Substitutions in a nanobody against a bacterial YchJ-like protein

The target was a bacterial YchJ-like middle NTF2-like domain-containing protein, possibly just one domain of it: MNCPCDSGRVYAKCCGPFHQGLAAETAEQLMRSRYSAFVLNLYDYLMKTWHTSTRPVSLADEEPVRWLGLKVKNTQSDLLHAEVEFIARYKIAGKAWKLHEKSCFVFEDNSWYYVDGDILES

The starting binder was this nanobody: EVQLVESGGGLVQPGGSLTLSCAASGFTFSTYTMAWYRQAPGKKRELVAFIDIGGDTAYMDSVKGRFTISRDNAKNSVYLQMNSLRAEDTAVYYCAARKGLNGVYSWGQGTLVTVSS

Predicted complex (target, then binder):
């Protein structure tokens, strides 16, 4: 199947390996794999890759959102921190919506972790 | 600490109106999409109304034309105006903050609305 993250690659060669335990080498890889995990409802993966400082208690207490696509706009990284800017589209209450976010990641213990993000109005 | 506190629930007759309020603290309110959910006895929690950071709204079909969600970023508050209430609107109503891909980031404690003669 095509990867949900819209990289143009098949899942098995894109986000699938990360969901099977391969550590992401870049924040963009992690971001894409987390988007695919939201599409596929892989809540354990989402919790495992979430930095403990911002991790929620749980994730699965509402109806899943229908994700419609992802476009990564920009990435910036140094050795320990990264930002990934993206647009995702989703459907809720019969209406399509746009999420424009700049997500922040940290590198700790030889792994990238999602921390938090800024929602952009455009 | 993140807090969402609902108020305004109560007992109301069919055809009546209520305004629910949700006061938010402990986070940057203007960057969160806000929603109202409800849960009737023996039923799953369901989305009622949704308002994004830009003020655009959506509603489930059964409440369209009767309910209005609004937000006031200066007061860190979200509201649900409920008009023409029906017995099937009886539920605990929950305020929710949603951010980014994460879905619901935080829930309120809920406020009970009972529509009965």
């Amino acid at each position: 199947m095509n990867c949900p993250c819209d990289s143009g690659r098949v899942y098995a060669k894109c986000c699938g390996p990360f969901h099977q335990g391969l550590a992401a080498e870049t924040a963009e890889q992690l971001m894409r794999s987390r988007y695919s995990a939201f599409v596929l409802n892989l809540y354990d993966y989402l919790m495992k890759t979430w930095h403990t400082s911002t991790r929620p208690v749980s994730l699965a207490d509402e109806e899943p959102v229908r994700w419609l696509g992802l476009k990564v706009k920009n990435t910036q990284s140094d050795l320990l921190h990264a930002e990934v800017e993206f647009i995702a589209r989703y459907k809720i209450a019969g209406k399509a919506w746009k999420l424009h976010e700049k997500s922040c990641f940290v590198f700790e213990d030889n792994s990238w972790y999602y921390v938090d993000g800024d929602i952009l109005e455009s | 600490e993140v807090q969402l506190v609902e108020s305004g629930g109560g007992l109301v007759q069919p055809g009546g109106s209520l305004t629910l309020s949700c006061a938010a603290s402990g986070f940057t309110f203007s960057t969160y999409t806000m929603a109202w959910y409800r849960q009737a006895p023996g039923k799953k929690r369901e989305l009622v109304a949704f308002i994004d950071i830009g003020g655009d709204t959506a509603y489930m079909d059964s409440v369209k034309g009767r309910f209005t969600i609004s937000r006031d970023n200066a007061k860190n508050s979200v509201y649900l105006q409920m008009n023409s209430l029906r017995a099937e609107d009886t539920a605990v109503y929950y305020c929710a903050a949603r951010k980014g891909l994460n879905g619901v980031y935080s829930w309120g404690q809920g406020t009970l609305v009972t529509v009965s003669s």

The site offered aromatic side chains and several acidic ones. The nanobody's second binding loop, CDR2, lay against target Tyr90, Ile92, Lys95 and Trp97. Its third loop, CDR3, reached target Tyr35, Phe38, Trp50 and Trp67, and formed salt bridges with Glu62 and Asp116. Residues are numbered sequentially along each chain, without an antibody numbering scheme.

Every structure and every effect on binding described here was predicted by computation, not measured. Each design was compared with the parent sequence, meaning the best one up to that point, and its substitutions were carried forward only if it ranked higher.

Design 1. The substitution was asparagine 102 to aspartate, in CDR3, where the asparagine rested against target Trp50. The design ranked lower. Aspartate kept that contact, but binder Tyr37, Arg98 and Val104 all lost their bonds to target Glu62. An added negative charge may have shifted the loop on this acidic surface.

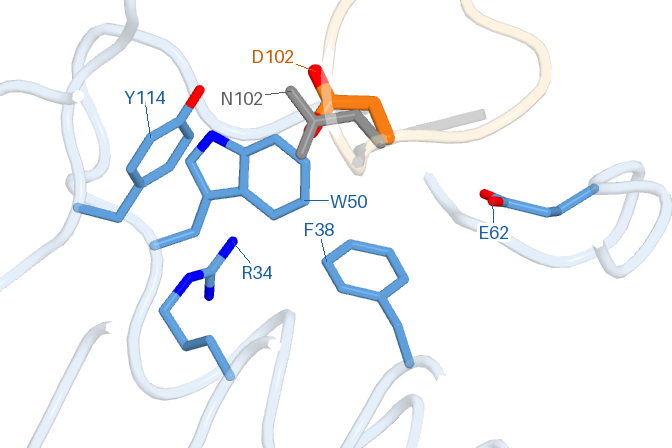
Asparagine 102 to aspartate, with the old side chain gray, the new one orange, and target residues including Trp50 and Glu62 blue. Here and below, any dashes link polar atoms that lie close in one sampled model; only those that persist from model to model count as bonds in the text.

Design 2. Binder Leu101, in CDR3, nestled among target Tyr35, Phe38, Trp67, Phe86 and Leu99. Changing leucine 101 to isoleucine gave a lower-ranking design. Isoleucine gained a backbone hydrogen bond to target Glu101 but no longer reached Phe86 or Leu99. Both side chains are hydrophobic and equal in size, so the position of the branch probably mattered.

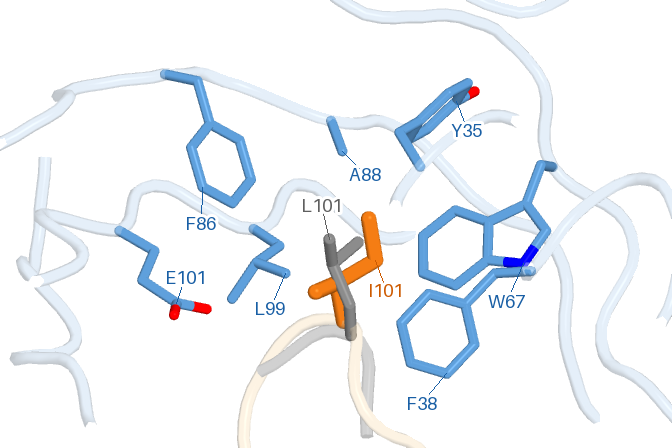
Leucine 101 to isoleucine, among target Tyr35, Phe38, Trp67, Phe86 and Leu99.

Design 3. Three substitutions came together: threonine 31 to serine in CDR1, glycine 54 to glutamate in CDR2, and lysine 99 to tyrosine in CDR3. Thr31 grazed target Ile119, and Gly54 had no steady partner. Lys99 formed a salt bridge with target Asp116, hydrogen-bonded to the Gly117 backbone and lay against Ile119. The combination ranked far lower, with no reliable placement on the target. Losing the lysine's contacts was a plausible cause, although no substitution was tested separately.

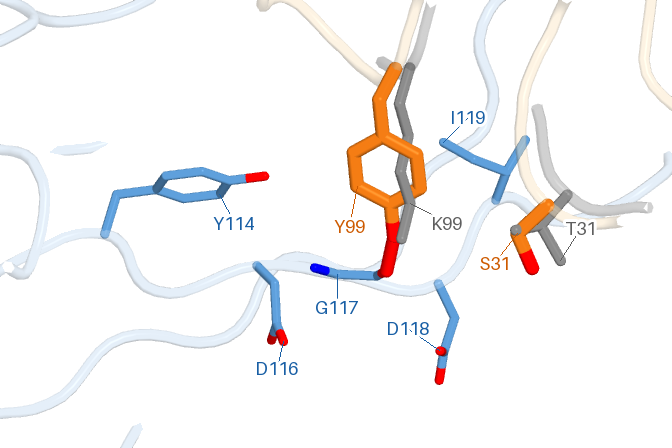
Lysine 99 to tyrosine and threonine 31 to serine, with target Asp116, Gly117 and Ile119.

Design 4. In CDR2, threonine 57 to serine altered a residue whose backbone hydrogen-bonded to target Lys95. The ranking hardly moved, and threonine stayed. The bond persisted, and binder Lys44 gained a salt bridge with target Glu63. A bond made through the backbone presumably had little need of threonine's methyl group.

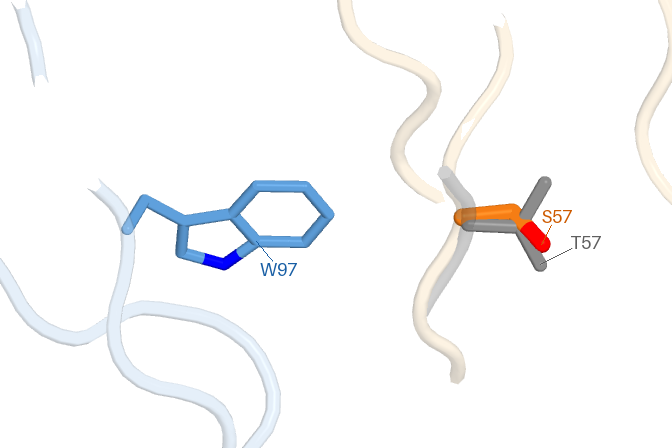
Threonine 57 to serine, beside target Trp97.

Design 5. Lysine 99 to arginine changed the CDR3 residue that engaged target Asp116, Gly117 and Ile119. This design ranked about level with the parent sequence and was set aside. Arginine kept the latter two contacts but lost the salt bridge. Elsewhere, the existing bonds to target Glu62 gave way to new contacts, including a salt bridge from binder Arg45 to that same glutamate. Gains and losses may have cancelled.

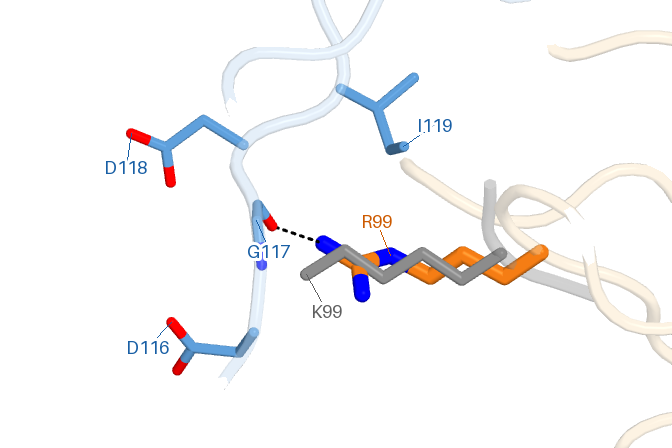
Lysine 99 to arginine, with target Asp116, Gly117, Asp118 and Ile119.

Design 6. Binder Gly100, in CDR3, only brushed target Leu99, Glu101 and Ile119. With glycine 100 to lysine, the design ranked far lower. No dependable complex emerged. Although acidic partners lay nearby, there was probably too little room for a long side chain, or the loop needed glycine's backbone freedom.

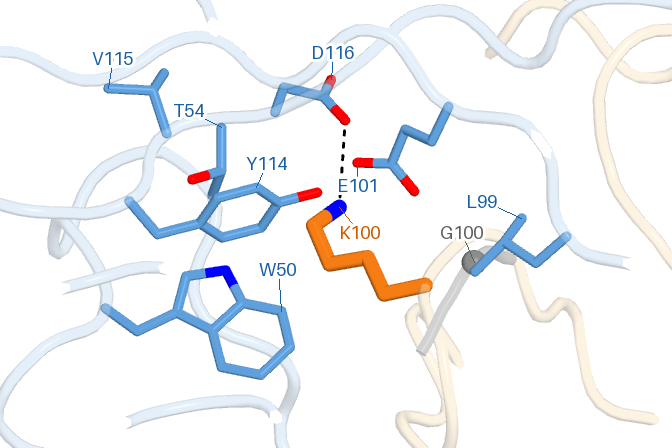
Glycine 100 to lysine, with target Trp50, Leu99, Glu101, Tyr114 and Asp116.

Design 7. Threonine 57 to asparagine returned to the CDR2 position whose backbone bonded to target Lys95. The rank was essentially unchanged, so the parent sequence stood. Asparagine made the same bond, suggesting that these small polar side chains were roughly interchangeable here.

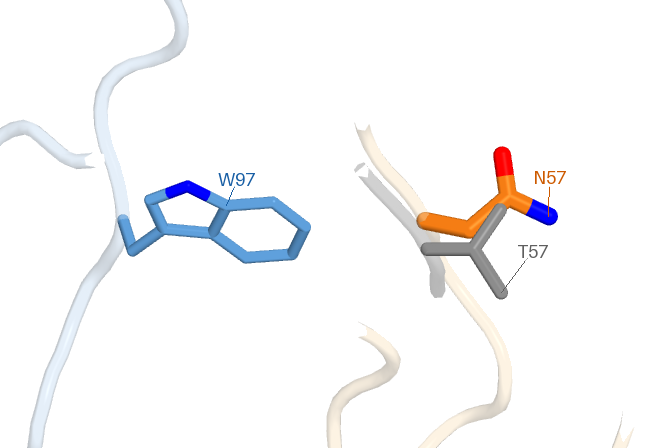
Threonine 57 to asparagine, beside target Trp97.

Design 8. This design combined aspartate 52 to asparagine and threonine 57 to alanine in CDR2 with asparagine 102 to aspartate in CDR3. The old residues contacted target Trp97, Lys95 and Trp50, respectively. It ranked higher and became the parent sequence. Those contacts all survived, while binder Thr33 met target Ser122, binder Leu47 met target Ala93, and binder Ile53 formed a backbone-to-backbone hydrogen bond with Ser122. Since Asp102 alone had ranked lower, the CDR2 substitutions apparently outweighed or altered its effect.

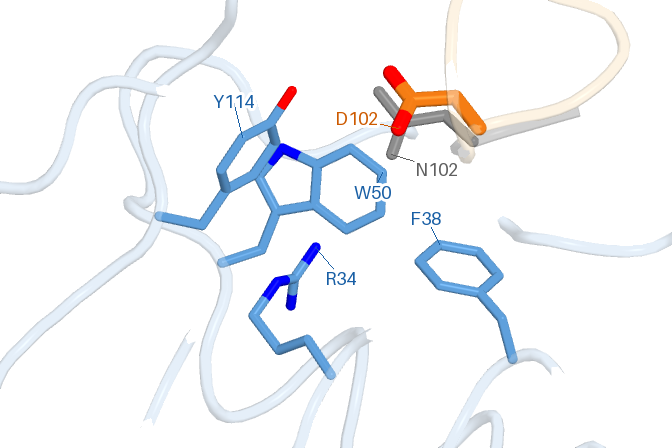
Asparagine 102 to aspartate, with target Arg34, Phe38, Trp50 and Tyr114.

Design 9. Alanine 57 to threonine reversed one of those substitutions, at a residue still bonded through its backbone to target Lys95. The design ranked far lower. That bond remained, but binder Thr33 and Ile53 lost their links to target Ser122, and binder Ala58 left target Ala93. Alanine therefore mattered in this background, perhaps because its small side chain let CDR2 settle more closely.

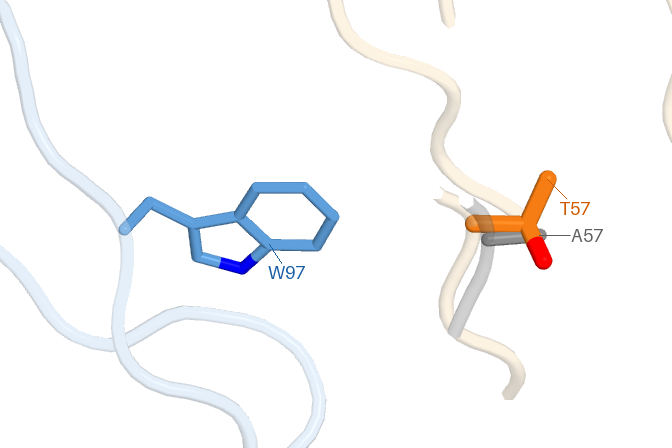
Alanine 57 to threonine, beside target Trp97.

Design 10. By now, binder Arg98 in CDR3 made only glancing contact with target Val65 and Ile92. Changing arginine 98 to leucine sent the design far lower in rank. Its position on the target became uncertain. Those slight contacts did not explain the drop, though arginine may have supported the loop or complemented the site's negative charge.

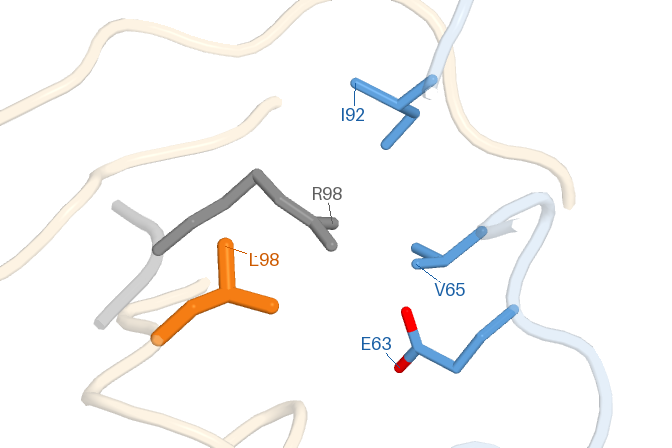
Arginine 98 to leucine, with target Glu63, Val65 and Ile92.

Design 11. Glycine 100 to phenylalanine put an aromatic ring where CDR3 skimmed target Trp67, Leu99, Glu101 and Ile119. The result ranked far lower than the parent sequence and had no trustworthy bound arrangement. A charged and a hydrophobic replacement had now fared alike, pointing to limited space or a backbone shape that favored glycine.

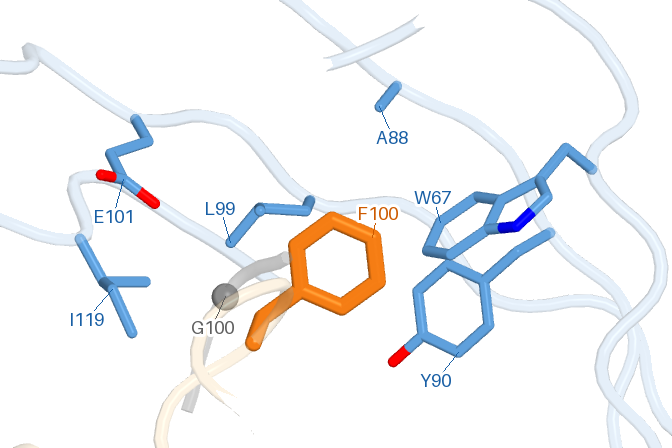
Glycine 100 to phenylalanine, with target Trp67, Tyr90, Leu99, Glu101 and Ile119.

Design 12. Binder Phe50, in CDR2, pressed against target Tyr90, Ile92 and Trp97. The design carrying phenylalanine 50 to leucine ranked lower. Leucine retained only Ile92, and the links from binder Thr33 and Ile53 to target Ser122 disappeared. Binder Met60 replaced Leu47 against target Ala93. The broad ring was probably needed to reach both aromatic partners.

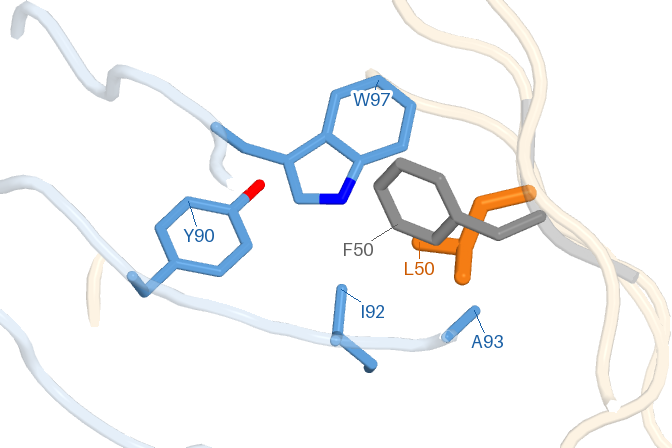
Phenylalanine 50 to leucine, with target Tyr90, Ile92, Ala93 and Trp97.

Design 13. Valine 104 to isoleucine lengthened a CDR3 side chain that only just reached target Asp61. This design ranked higher, and the substitution was kept. Ile104 lay against target Glu63, which also gained a contact with binder Tyr37, a salt bridge with binder Arg45 and a hydrogen bond from binder Arg98 to its backbone. The extra carbon may have helped seat this acidic target loop.

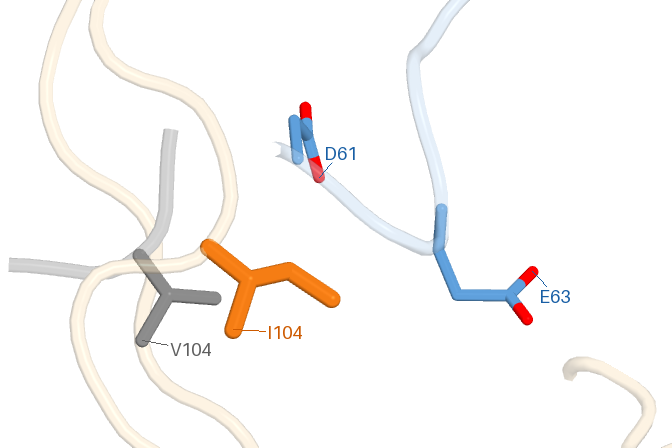
Valine 104 to isoleucine, with target Asp61 and Glu63.

Design 14. Binder Ile53, in CDR2, leaned on target Glu121 and shared a backbone hydrogen bond with Ser122. After the substitution of isoleucine 53 to tryptophan, the design ranked far lower. The nanobody could not be placed with confidence, possibly because the bulky ring crowded the end of the target chain.

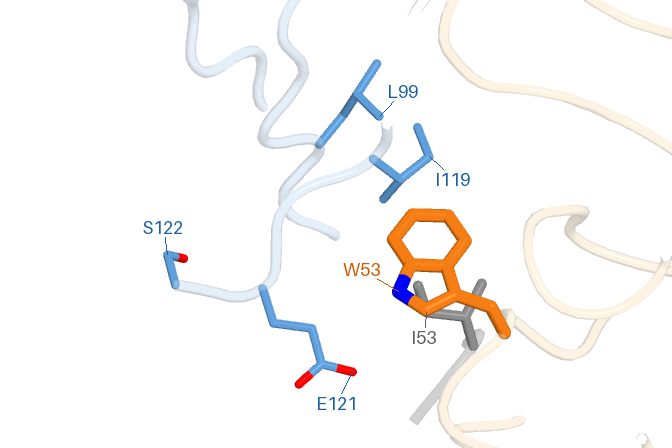
Isoleucine 53 to tryptophan, with target Leu99, Ile119, Glu121 and Ser122.

Design 15. Isoleucine 53 to glutamate replaced the same neighbor of target Glu121 and Ser122. It ranked far lower, yielding no convincing complex. Repulsion from Glu121 may have contributed, but together with the tryptophan result, this suggested a preference for a moderately sized hydrophobic side chain.

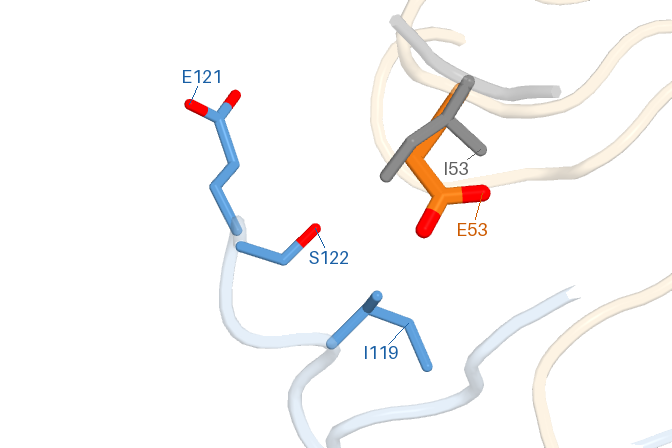
Isoleucine 53 to glutamate, with target Ile119, Glu121 and Ser122.

Design 16. Binder Asn52, in CDR2, touched target Trp97 and Ser122. Asparagine 52 to threonine produced a far lower rank, and the binding geometry was left unresolved. Aspartate and asparagine, similar in shape, had both been accommodated here, so threonine's branch near the backbone may have disturbed the loop.

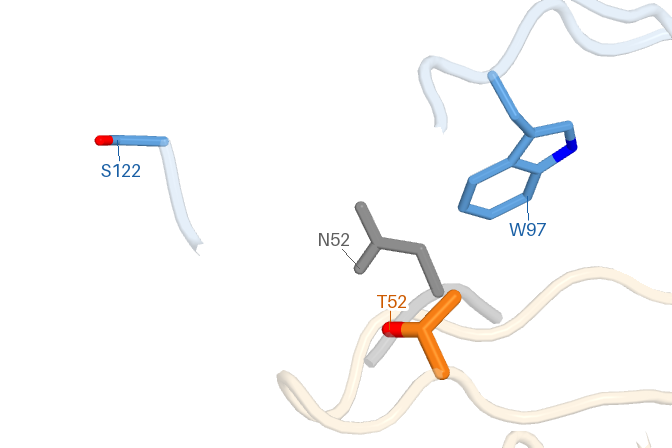
Asparagine 52 to threonine, with target Trp97 and Ser122.

Design 17. Threonine 33 to serine removed a methyl group from a CDR1 residue resting on target Ser122. The design ranked higher and replaced the parent sequence. Serine barely reached Ser122, but binder Tyr37 and Leu47 now met target Pro64, and binder Met60 met target Ala93. The contacts that binder Tyr37, Arg45 and Arg98 had gained with target Glu63 in design 13 were lost. The smaller residue may have let the framework resettle, although its own contacts did not explain the gain.

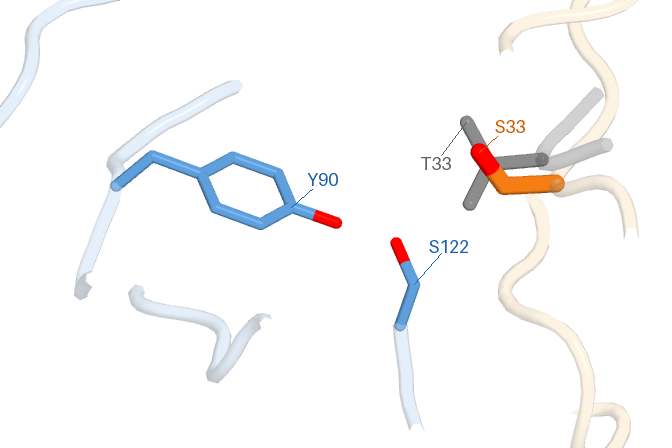
Threonine 33 to serine, with target Tyr90 and Ser122.

Design 17 was the best overall, with this sequence: EVQLVESGGGLVQPGGSLTLSCAASGFTFSTYSMAWYRQAPGKKRELVAFINIGGDAAYMDSVKGRFTISRDNAKNSVYLQMNSLRAEDTAVYYCAARKGLDGIYSWGQGTLVTVSS

It carried threonine 33 to serine, aspartate 52 to asparagine, threonine 57 to alanine, asparagine 102 to aspartate and valine 104 to isoleucine. It ranked far higher than the starting nanobody, and its interface was predicted with confidence.

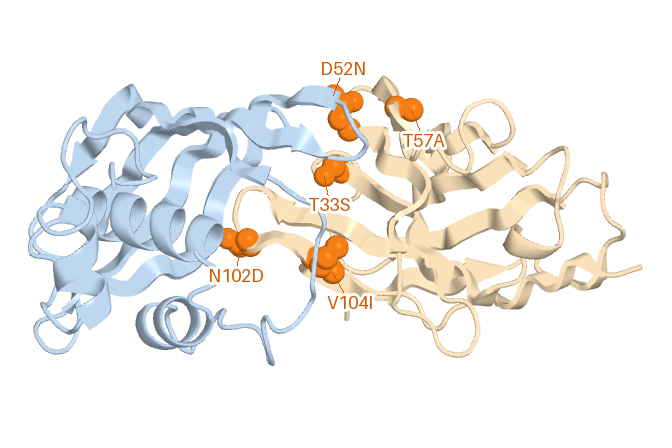
The whole final complex, with the target pale blue, the binder pale orange and the side chains that differ from the start as orange spheres.

So what did this target want from a binder? In CDR3, the predictions favored leucine at 101 within the target's aromatic cluster, glycine at 100, and isoleucine at 104 against target Glu63. They also favored positive side chains at 98 and 99, which in the best design paired with target Glu63 and Asp116, respectively. Lysine and arginine served about equally at 99. Binder Asp102 hydrogen-bonded to target Tyr114 but sat near the like charges of target Glu101 and Asp116, and it was never shown to help by itself.

In CDR2, the predictions favored an aromatic ring at 50 against target Tyr90 and Trp97, an asparagine-like shape at 52, isoleucine at 53 beside the target's chain end, and alanine at 57, at least alongside Asn52 and Asp102. In CDR1, they preferred serine to threonine at 33. The things to avoid, on these predictions, were large side chains at binder position 100, bulk or negative charge at 53, branching near the backbone at 52 or 101, and leucine in place of Phe50 or Arg98.